# Editing a minibinder against a hydrophobic surface binding protein

The binder covers a mostly helical face of the hydrophobic surface binding protein from Mycosphaerellales. This surface runs from a nonpolar patch to a cluster of polar and acidic side chains, with a short loop alongside. Structures and outcomes are both computed, so every effect on binding is a prediction.

Target sequence (possibly one domain of the protein): MVALKNMLLAAVSITAAASKVIRRDAAQIQSDLMDINGDVVSLTDATNNYSGGLFGAIPVQNAESNLEDSIKSATSNAQASGPVSSSDSQDIIDYINNTLEPNIDSAVTAIINKMSQFQSAGLAGTVRDDLDNLKSETDDLGAALVNKAASDKKTQANAALDAIDADFQRAIAAYN

Starting binder, 78 residues: SDPEREFKAIERYLVAAAKINPKRAKKLARVVLNGAEVILDEAERRRKGGLGDADDLRQLERELRRFIRFLREVIRAL

Modelled complex:
């Protein structure tokens, strides 16, 4: 009687703890994508404000470093995550398609629009290297997210991440 | 428009940044160094090619070399 009750209480506690961990992992991934989006918007703003010169590029370089850091942090957390439910996977995909990817497209467009100013400052090669790094780090994040996505959502997850990759490829081609 | 004033502003920024985040300051110093080296190479090419005012280009080259030495010292120290 006591042993059976203790086993039932332990089973309920383990199930509840597992559910909390899974929901926290998905919430962490969502929070990390929101942090990345904030850094993307900051990079766009810094780039739009750039008017040339080496000193003027400092805010752009700081924003780029912050974006690299948030992408790397998100990848680490996604790799450590357990599987993400079908509904949480859909929420993440919707955030990428509706918010993150459009903002990455805007950041890439801003960077392309400032090419002559970066060239005059001797920074075109640096921007190309930064774009290569961002693409590589975003591809690593994408692989981690697809790996953890629910099996019924992996095709949609890949499509969303391919759109982001195409955004970076557009900027890299412009700087080539 | 005064290169010396701009270089001194960057130098002050890098000193302050190094106190807060030395790794970020080192990365930033490398970025600025890359730009300064490209500009120096272009200034030398123009002077040797007879393009522009040779005295102005020699002055810019001297200021750039002094600035590049500072950047290299920052990178080595951090």
């Amino acid at each position: 009687m006591v042993a059976l009750k203790n086993m039932l209480l332990a089973a309920v506690s383990i199930t509840a703890a597992a559910s909390k961990v899974i929901r926290r992992d998905a919430a962490q991934i969502q929070s990390d994508l929101m942090d990345i989006n904030g850094d993307v918007v900051s990079l766009t703003d810094a780039t739009n404000n750039y008017s040339g010169g080496l000193f003027g590029a400092i805010p752009v370089q700081n924003a780029e470093s912050n974006l690299e850091d948030s992408i790397k942090s998100a990848t680490s957390n996604a790799q450590a995550s357990g599987p993400v439910s079908s509904s949480d996977s859909q929420d993440i995909i919707d955030y990428i398609n509706n918010t993150l990817e459009p903002n990455i497209d805007s950041a890439v467009t801003a960077i392309i629009n400032k090419m002559s100013q970066f060239q005059s400052a001797g920074l075109a090669g640096t921007v190309r290297d930064d774009l290569d790094n961002l693409k590589s780090e975003t591809d690593d994040l994408g692989a981690a997210l697809v790996n953890k996505a629910a099996s019924d959502k992996k095709t949609q997850a890949n499509a969303a991440l391919d759109a982001i990759d195409a955004d970076f490829q557009r900027a890299i081609a412009a700087y080539n | 428009s005064d290169p010396e004033r701009e270089f001194k502003a960057i130098e002050r920024y890098l000193v302050a940044a190094a106190k807060i985040n030395p790794k970020r300051a080192k990365k930033l110093a490398r970025v600025v160094l890359n730009g300064a080296e490209v500009i120096l190479d272009e200034a030398e090419r123009r002077r040797k090619g007879g393009l522009g005012d040779a005295d102005d280009l020699r002055q810019l080259e001297r200021e750039l070399r002094r600035f590049i030495r500072f950047l290299r010292e920052v990178i080595r120290a951090l």

Binder helix 1 lies against target L54, F55, I58 and N62. Binder helix 2 reaches from target E64, E68 and D69 to the region around A121, G122 and T126. Each round edits the parent, meaning the best design so far, and is compared with it. Edited positions always belong to the binder.

## 1. A9->S and Y13->H

Bottom line on A9->S with Y13->H: much poorer predicted binding. In the parent's helix 1, A9 rests on target F55, while Y13 lies against target I58 and hydrogen-bonds to N62. The variant cannot be placed reliably on the target. Serine adds polarity beside an aromatic ring and histidine has less reach than tyrosine, so either could be responsible.

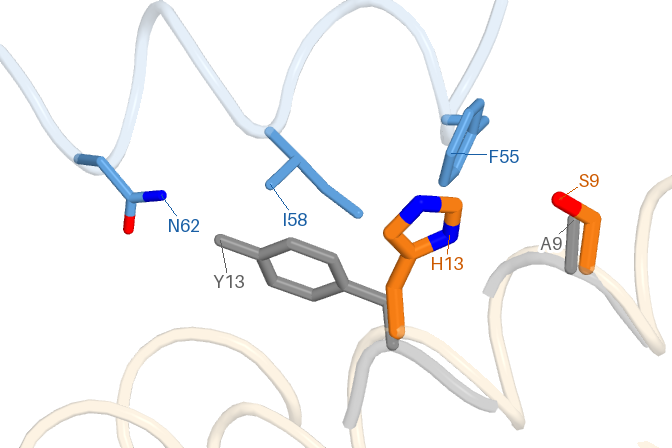
Y13->H and A9->S overlaid on the parent's pose near target F55, I58 and N62, with old side chains gray, new ones orange and target residues blue. The close-ups each come from a single predicted structure, whose polar contacts are dashed; the text goes by what most predictions agree on, which may be fewer bonds.

## 2. N34->S and G35->A

In this model, N34->S with G35->A appears to leave the binder far worse at binding the target. Both sit in helix 2, where N34 grazes target G122 and T126, and G35 grazes target L54, A121, G122 and L123. No dependable pose emerges. An added methyl at position 35 might crowd the target, but this pair cannot separate the two effects.

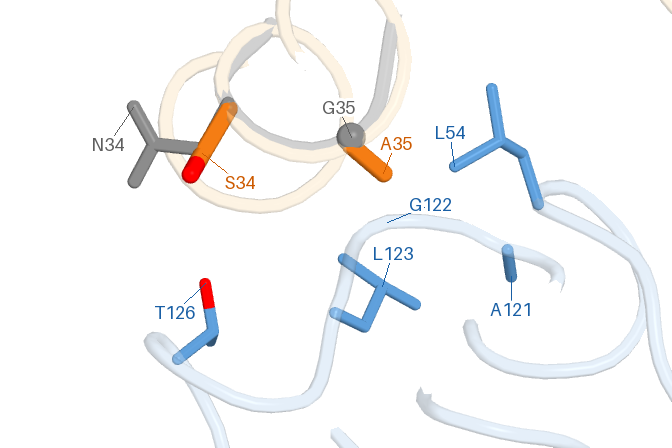
G35->A and N34->S overlaid on the parent's pose near target L54, A121, G122, L123 and T126.

## 3. R24->Y and I39->V

Under R24->Y and I39->V, the interface is predicted to become much weaker. The parent's R24, in helix 2, touches target S65, hydrogen-bonds to N66 and forms a salt bridge with D69. Further along that helix, I39 contacts target L54 and A121. Tyrosine removes the charge and valine shortens the nonpolar side chain; either might explain why the variant's placement is uncertain.

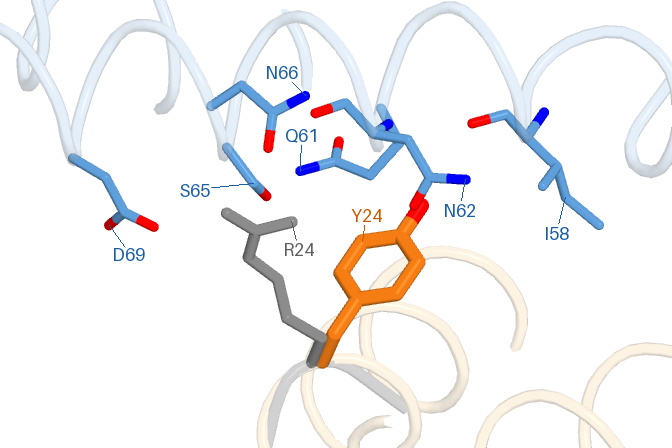
R24->Y overlaid on the parent's pose near target I58, Q61, N62, S65, N66 and D69.

## 4. K27->R

The K27->R variant's predicted engagement with the target likely fades sharply. K27, in helix 2, forms salt bridges with target E64 and E68 and hydrogen-bonds to S65. Arginine keeps the charge, yet the model finds no convincing arrangement. This suggests that lysine's compact amino group fits among these partners better than a broad, flat guanidinium.

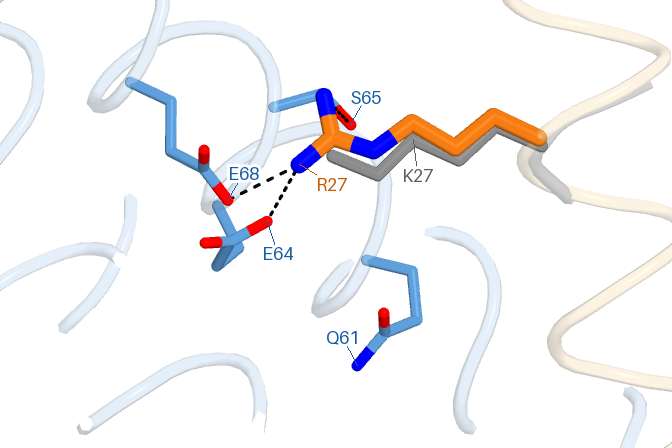
K27->R near target Q61, E64, S65 and E68.

## 5. F67->Y

Taken on its own, F67->Y appears to disfavor predicted binding strongly. F67 belongs to helix 3 and only brushes target L54, and the variant has no trustworthy pose. So light a contact does not explain the loss, though the added hydroxyl could disturb the binder's own packing.

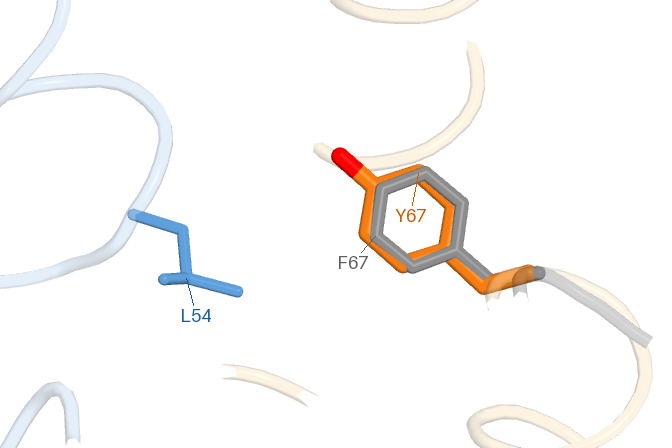
F67->Y overlaid on the parent's pose near target L54.

## 6. G35->A

Bottom line on G35->A: much poorer predicted binding. With one methyl added and nothing else changed, the binder no longer settles reliably on the target. Glycine probably lets helix 2 pass close to target L54 and A121 through L123. This edit alone is enough to account for round 2.

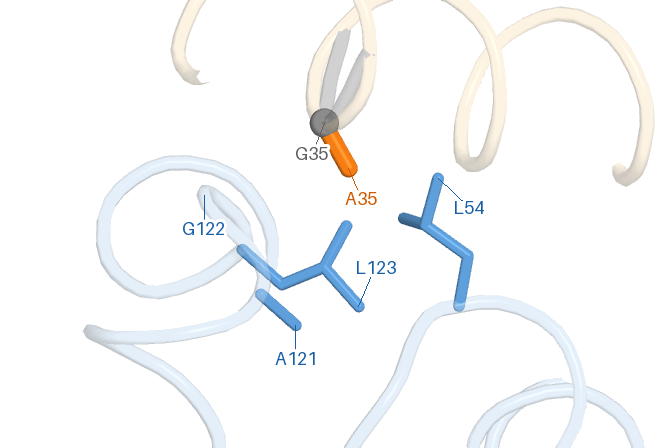
G35->A overlaid on the parent's pose near target L54, A121, G122 and L123.

## 7. N34->S and Q59->R

In this model, N34->S with Q59->R appears to leave the binder far better at binding the target. S34 skims target G122 and T126 just as N34 did, and position 59, in helix 3, makes no sustained target contact with either side chain. The contacts do not explain the gain, and neither edit can be credited alone. Both are carried forward into the new parent.

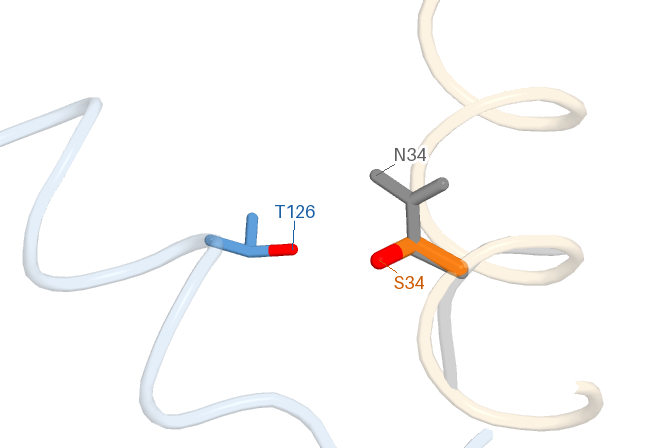
N34->S near target T126.

## 8. A9->W and R24->H

Under A9->W and R24->H, the interface is expected to become much weaker. Tryptophan puts a large ring where alanine meets target F55. Histidine, shorter than arginine and mostly neutral, is unlikely to keep the salt bridge to target D69. The variant's position is unresolved, and crowding and lost charge are both plausible causes.

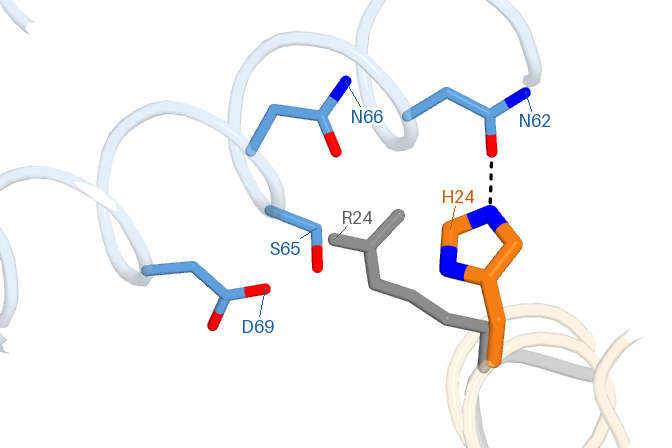
R24->H near target N62, S65, N66 and D69.

## 9. I39->Q

The I39->Q variant's predicted engagement with the target likely intensifies greatly. I39, in helix 2, lies against target L54 and A121. Q39 gives up the L54 contact, stays against A121 and adds a hydrogen bond to its backbone. The amide seems to satisfy an accessible backbone group, which isoleucine cannot do. The parent now carries N34->S, I39->Q and Q59->R.

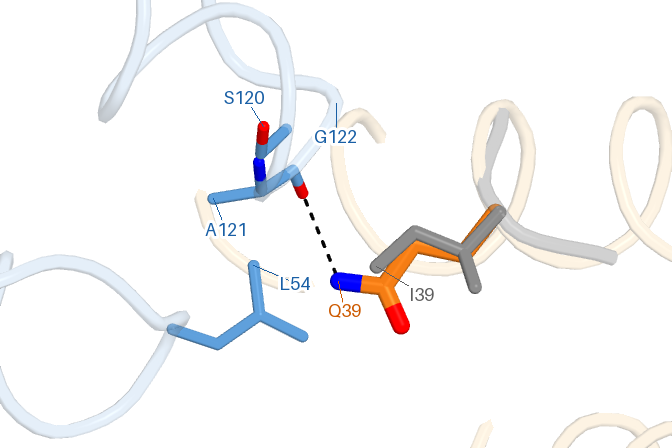
I39->Q near target L54, S120, A121 and G122.

## 10. R24->E

Taken on its own, R24->E appears to disfavor predicted binding heavily. It replaces the salt-bridge partner of target D69 with a like charge, and no credible pose remains. Repulsion probably compounds the lost attraction. A need for arginine here would also fit rounds 3 and 8, although both included other edits.

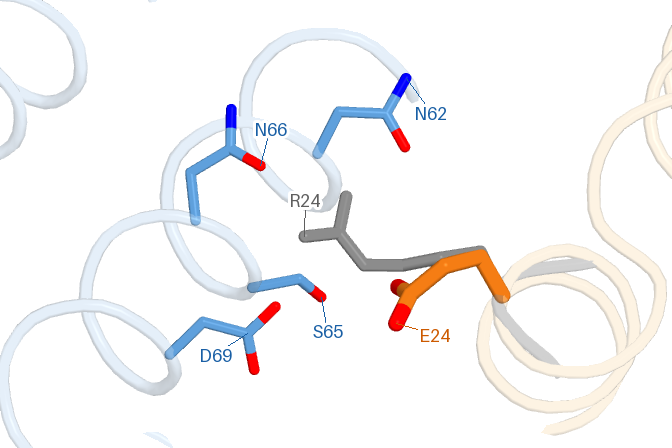
R24->E overlaid on the parent's pose near target N62, S65, N66 and D69.

## 11. L28->I and V31->L

Bottom line on L28->I with V31->L: predicted binding essentially unaffected. In helix 2, L28 contacts target I58 in the current parent, and I28 reaches Q61 as well. L31 keeps valine's contacts with target Q61 and T126 and adds A57 and L123. The region seems to accept other aliphatic shapes without rewarding the extra contact, so the parent is kept.

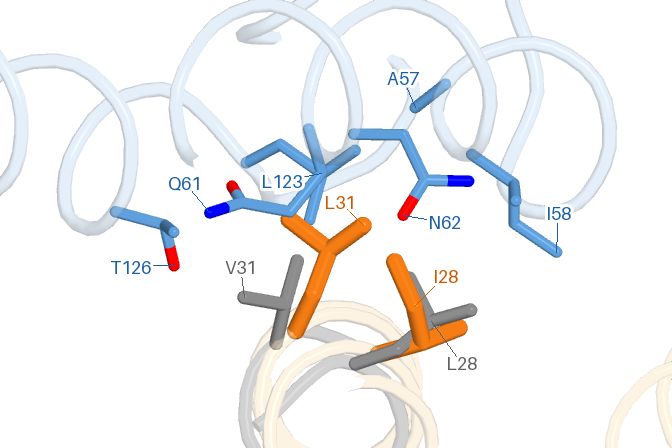
V31->L and L28->I near target A57, I58, Q61, N62, L123 and T126.

## 12. A9->L and V32->F

In this model, A9->L with V32->F appears to leave the binder no better or worse at binding the target. L9 meets target F55 as alanine did. In helix 2, V32 hardly reaches target L54, whereas F32 sits against both L54 and I58. The nonpolar patch apparently has room for these larger groups, but the pair brings no clear gain and is not adopted.

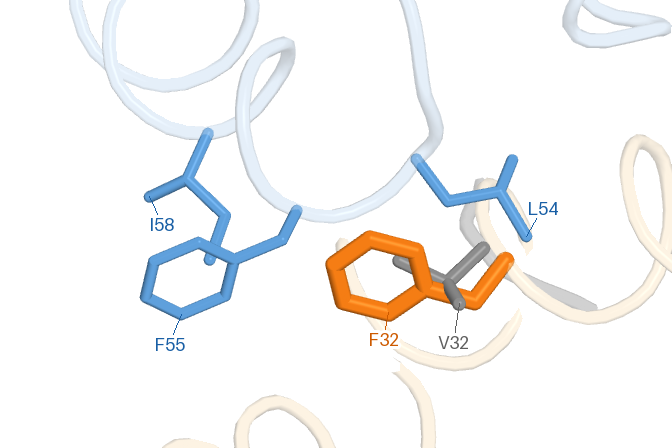
V32->F near target L54, F55 and I58.

## 13. V31->I

Under V31->I, the interface is predicted to become neither stronger nor weaker. Isoleucine contacts the same target residues as valine, Q61 and T126. Valine probably supplies enough nonpolar surface already, and it stays in the parent.

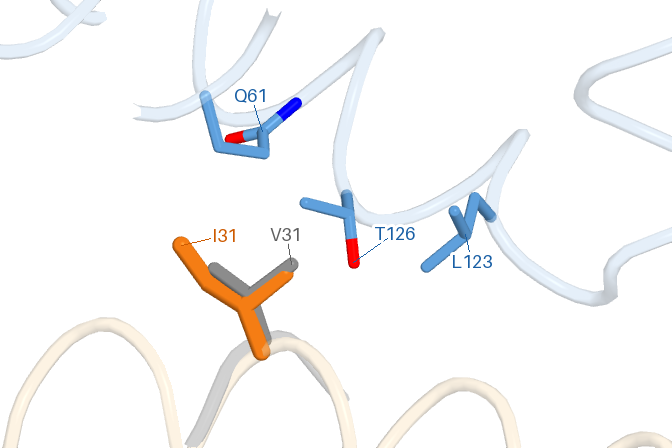
V31->I near target Q61, L123 and T126.

## 14. R24->Q and G35->R

The predicted engagement of the R24->Q, G35->R variant likely fades steeply. Glutamine can hydrogen-bond but cannot form arginine's salt bridge with target D69. Arginine at position 35 brings a long side chain to the spot beside target L54 and G122 where even alanine is poorly tolerated. The model cannot seat this variant with confidence, and either edit could suffice.

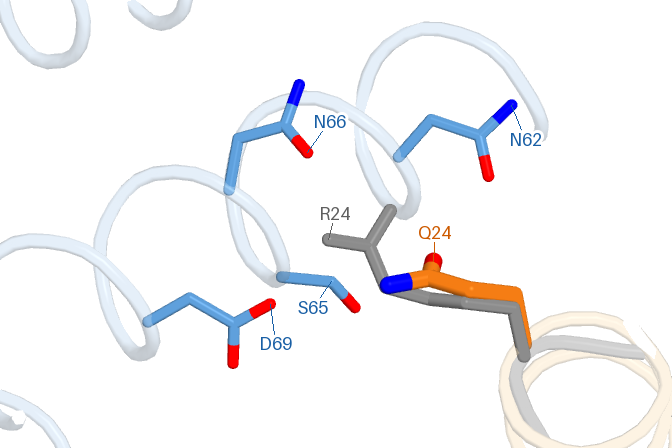
R24->Q overlaid on the parent's pose near target N62, S65, N66 and D69.

## 15. Y13->N and V31->S

Taken together, Y13->N and V31->S appear to disfavor predicted binding strongly. Asparagine lacks the ring that lets Y13 cover target I58 while reaching N62. Serine removes nonpolar surface from beside target Q61 and T126. No reliable pose results; reduced packing is a reasonable inference, though it cannot be assigned to one site.

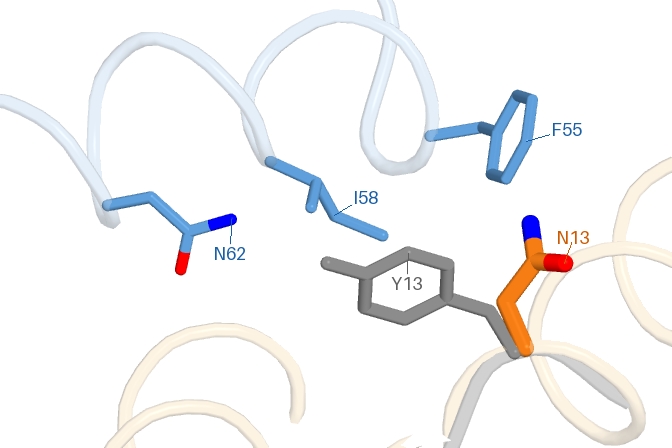
Y13->N overlaid on the parent's pose near target F55, I58 and N62.

## 16. I10->A and G35->A

Bottom line on I10->A with G35->A: much poorer predicted binding. I10, in helix 1, contacts target L54 and F55, and alanine would cover them less well. The variant has no well-defined placement. Because G35->A alone caused a large predicted loss in round 6, the cost of I10->A remains unknown.

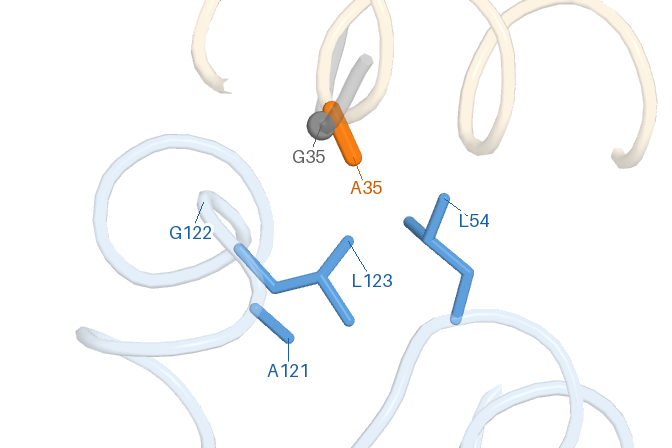
G35->A near target L54, A121, G122 and L123.

## The best design

The best design comes from round 9 and differs from the start by N34->S, I39->Q and Q59->R. It is predicted to bind far better than the starting binder, and its interface is modelled with confidence.

Final sequence: SDPEREFKAIERYLVAAAKINPKRAKKLARVVLSGAEVQLDEAERRRKGGLGDADDLRRLERELRRFIRFLREVIRAL

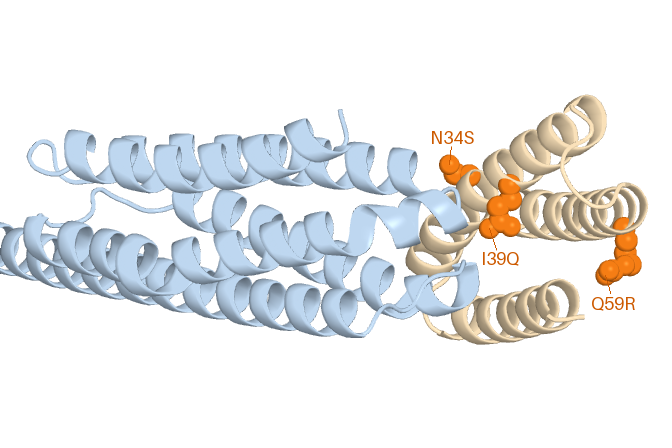
The final complex, with the target pale blue, the binder pale orange and side chains that differ from the start as orange spheres.

## What this target wants from a binder

At the acidic cluster, the predictions favor binder R24 facing target D69 and binder K27 between target E64 and E68. Avoid reversing the charge at 24 or substituting arginine at 27. Near target A121, they favor glycine at binder position 35, probably for close approach, and glutamine at 39 for a backbone hydrogen bond. Binder V38 rests on target G122 but is untested.

Over target L54, F55 and I58, the modelled interface relies on nonpolar contact from binder A9, I10, Y13 and L28. Y13 also hydrogen-bonds to target N62, and the unedited binder E6 to the backbone of target L54 and F55. Binder position 31 accepts valine, isoleucine or, alongside I28, leucine. Extra nonpolar bulk in rounds 11 to 13 brings no predicted gain, while smaller polar residues at 13 and 31 fare poorly in combined edits.

The predictions also favor keeping binder F67 over tyrosine and retaining S34 and R59 as a pair, although direct target contacts explain neither preference.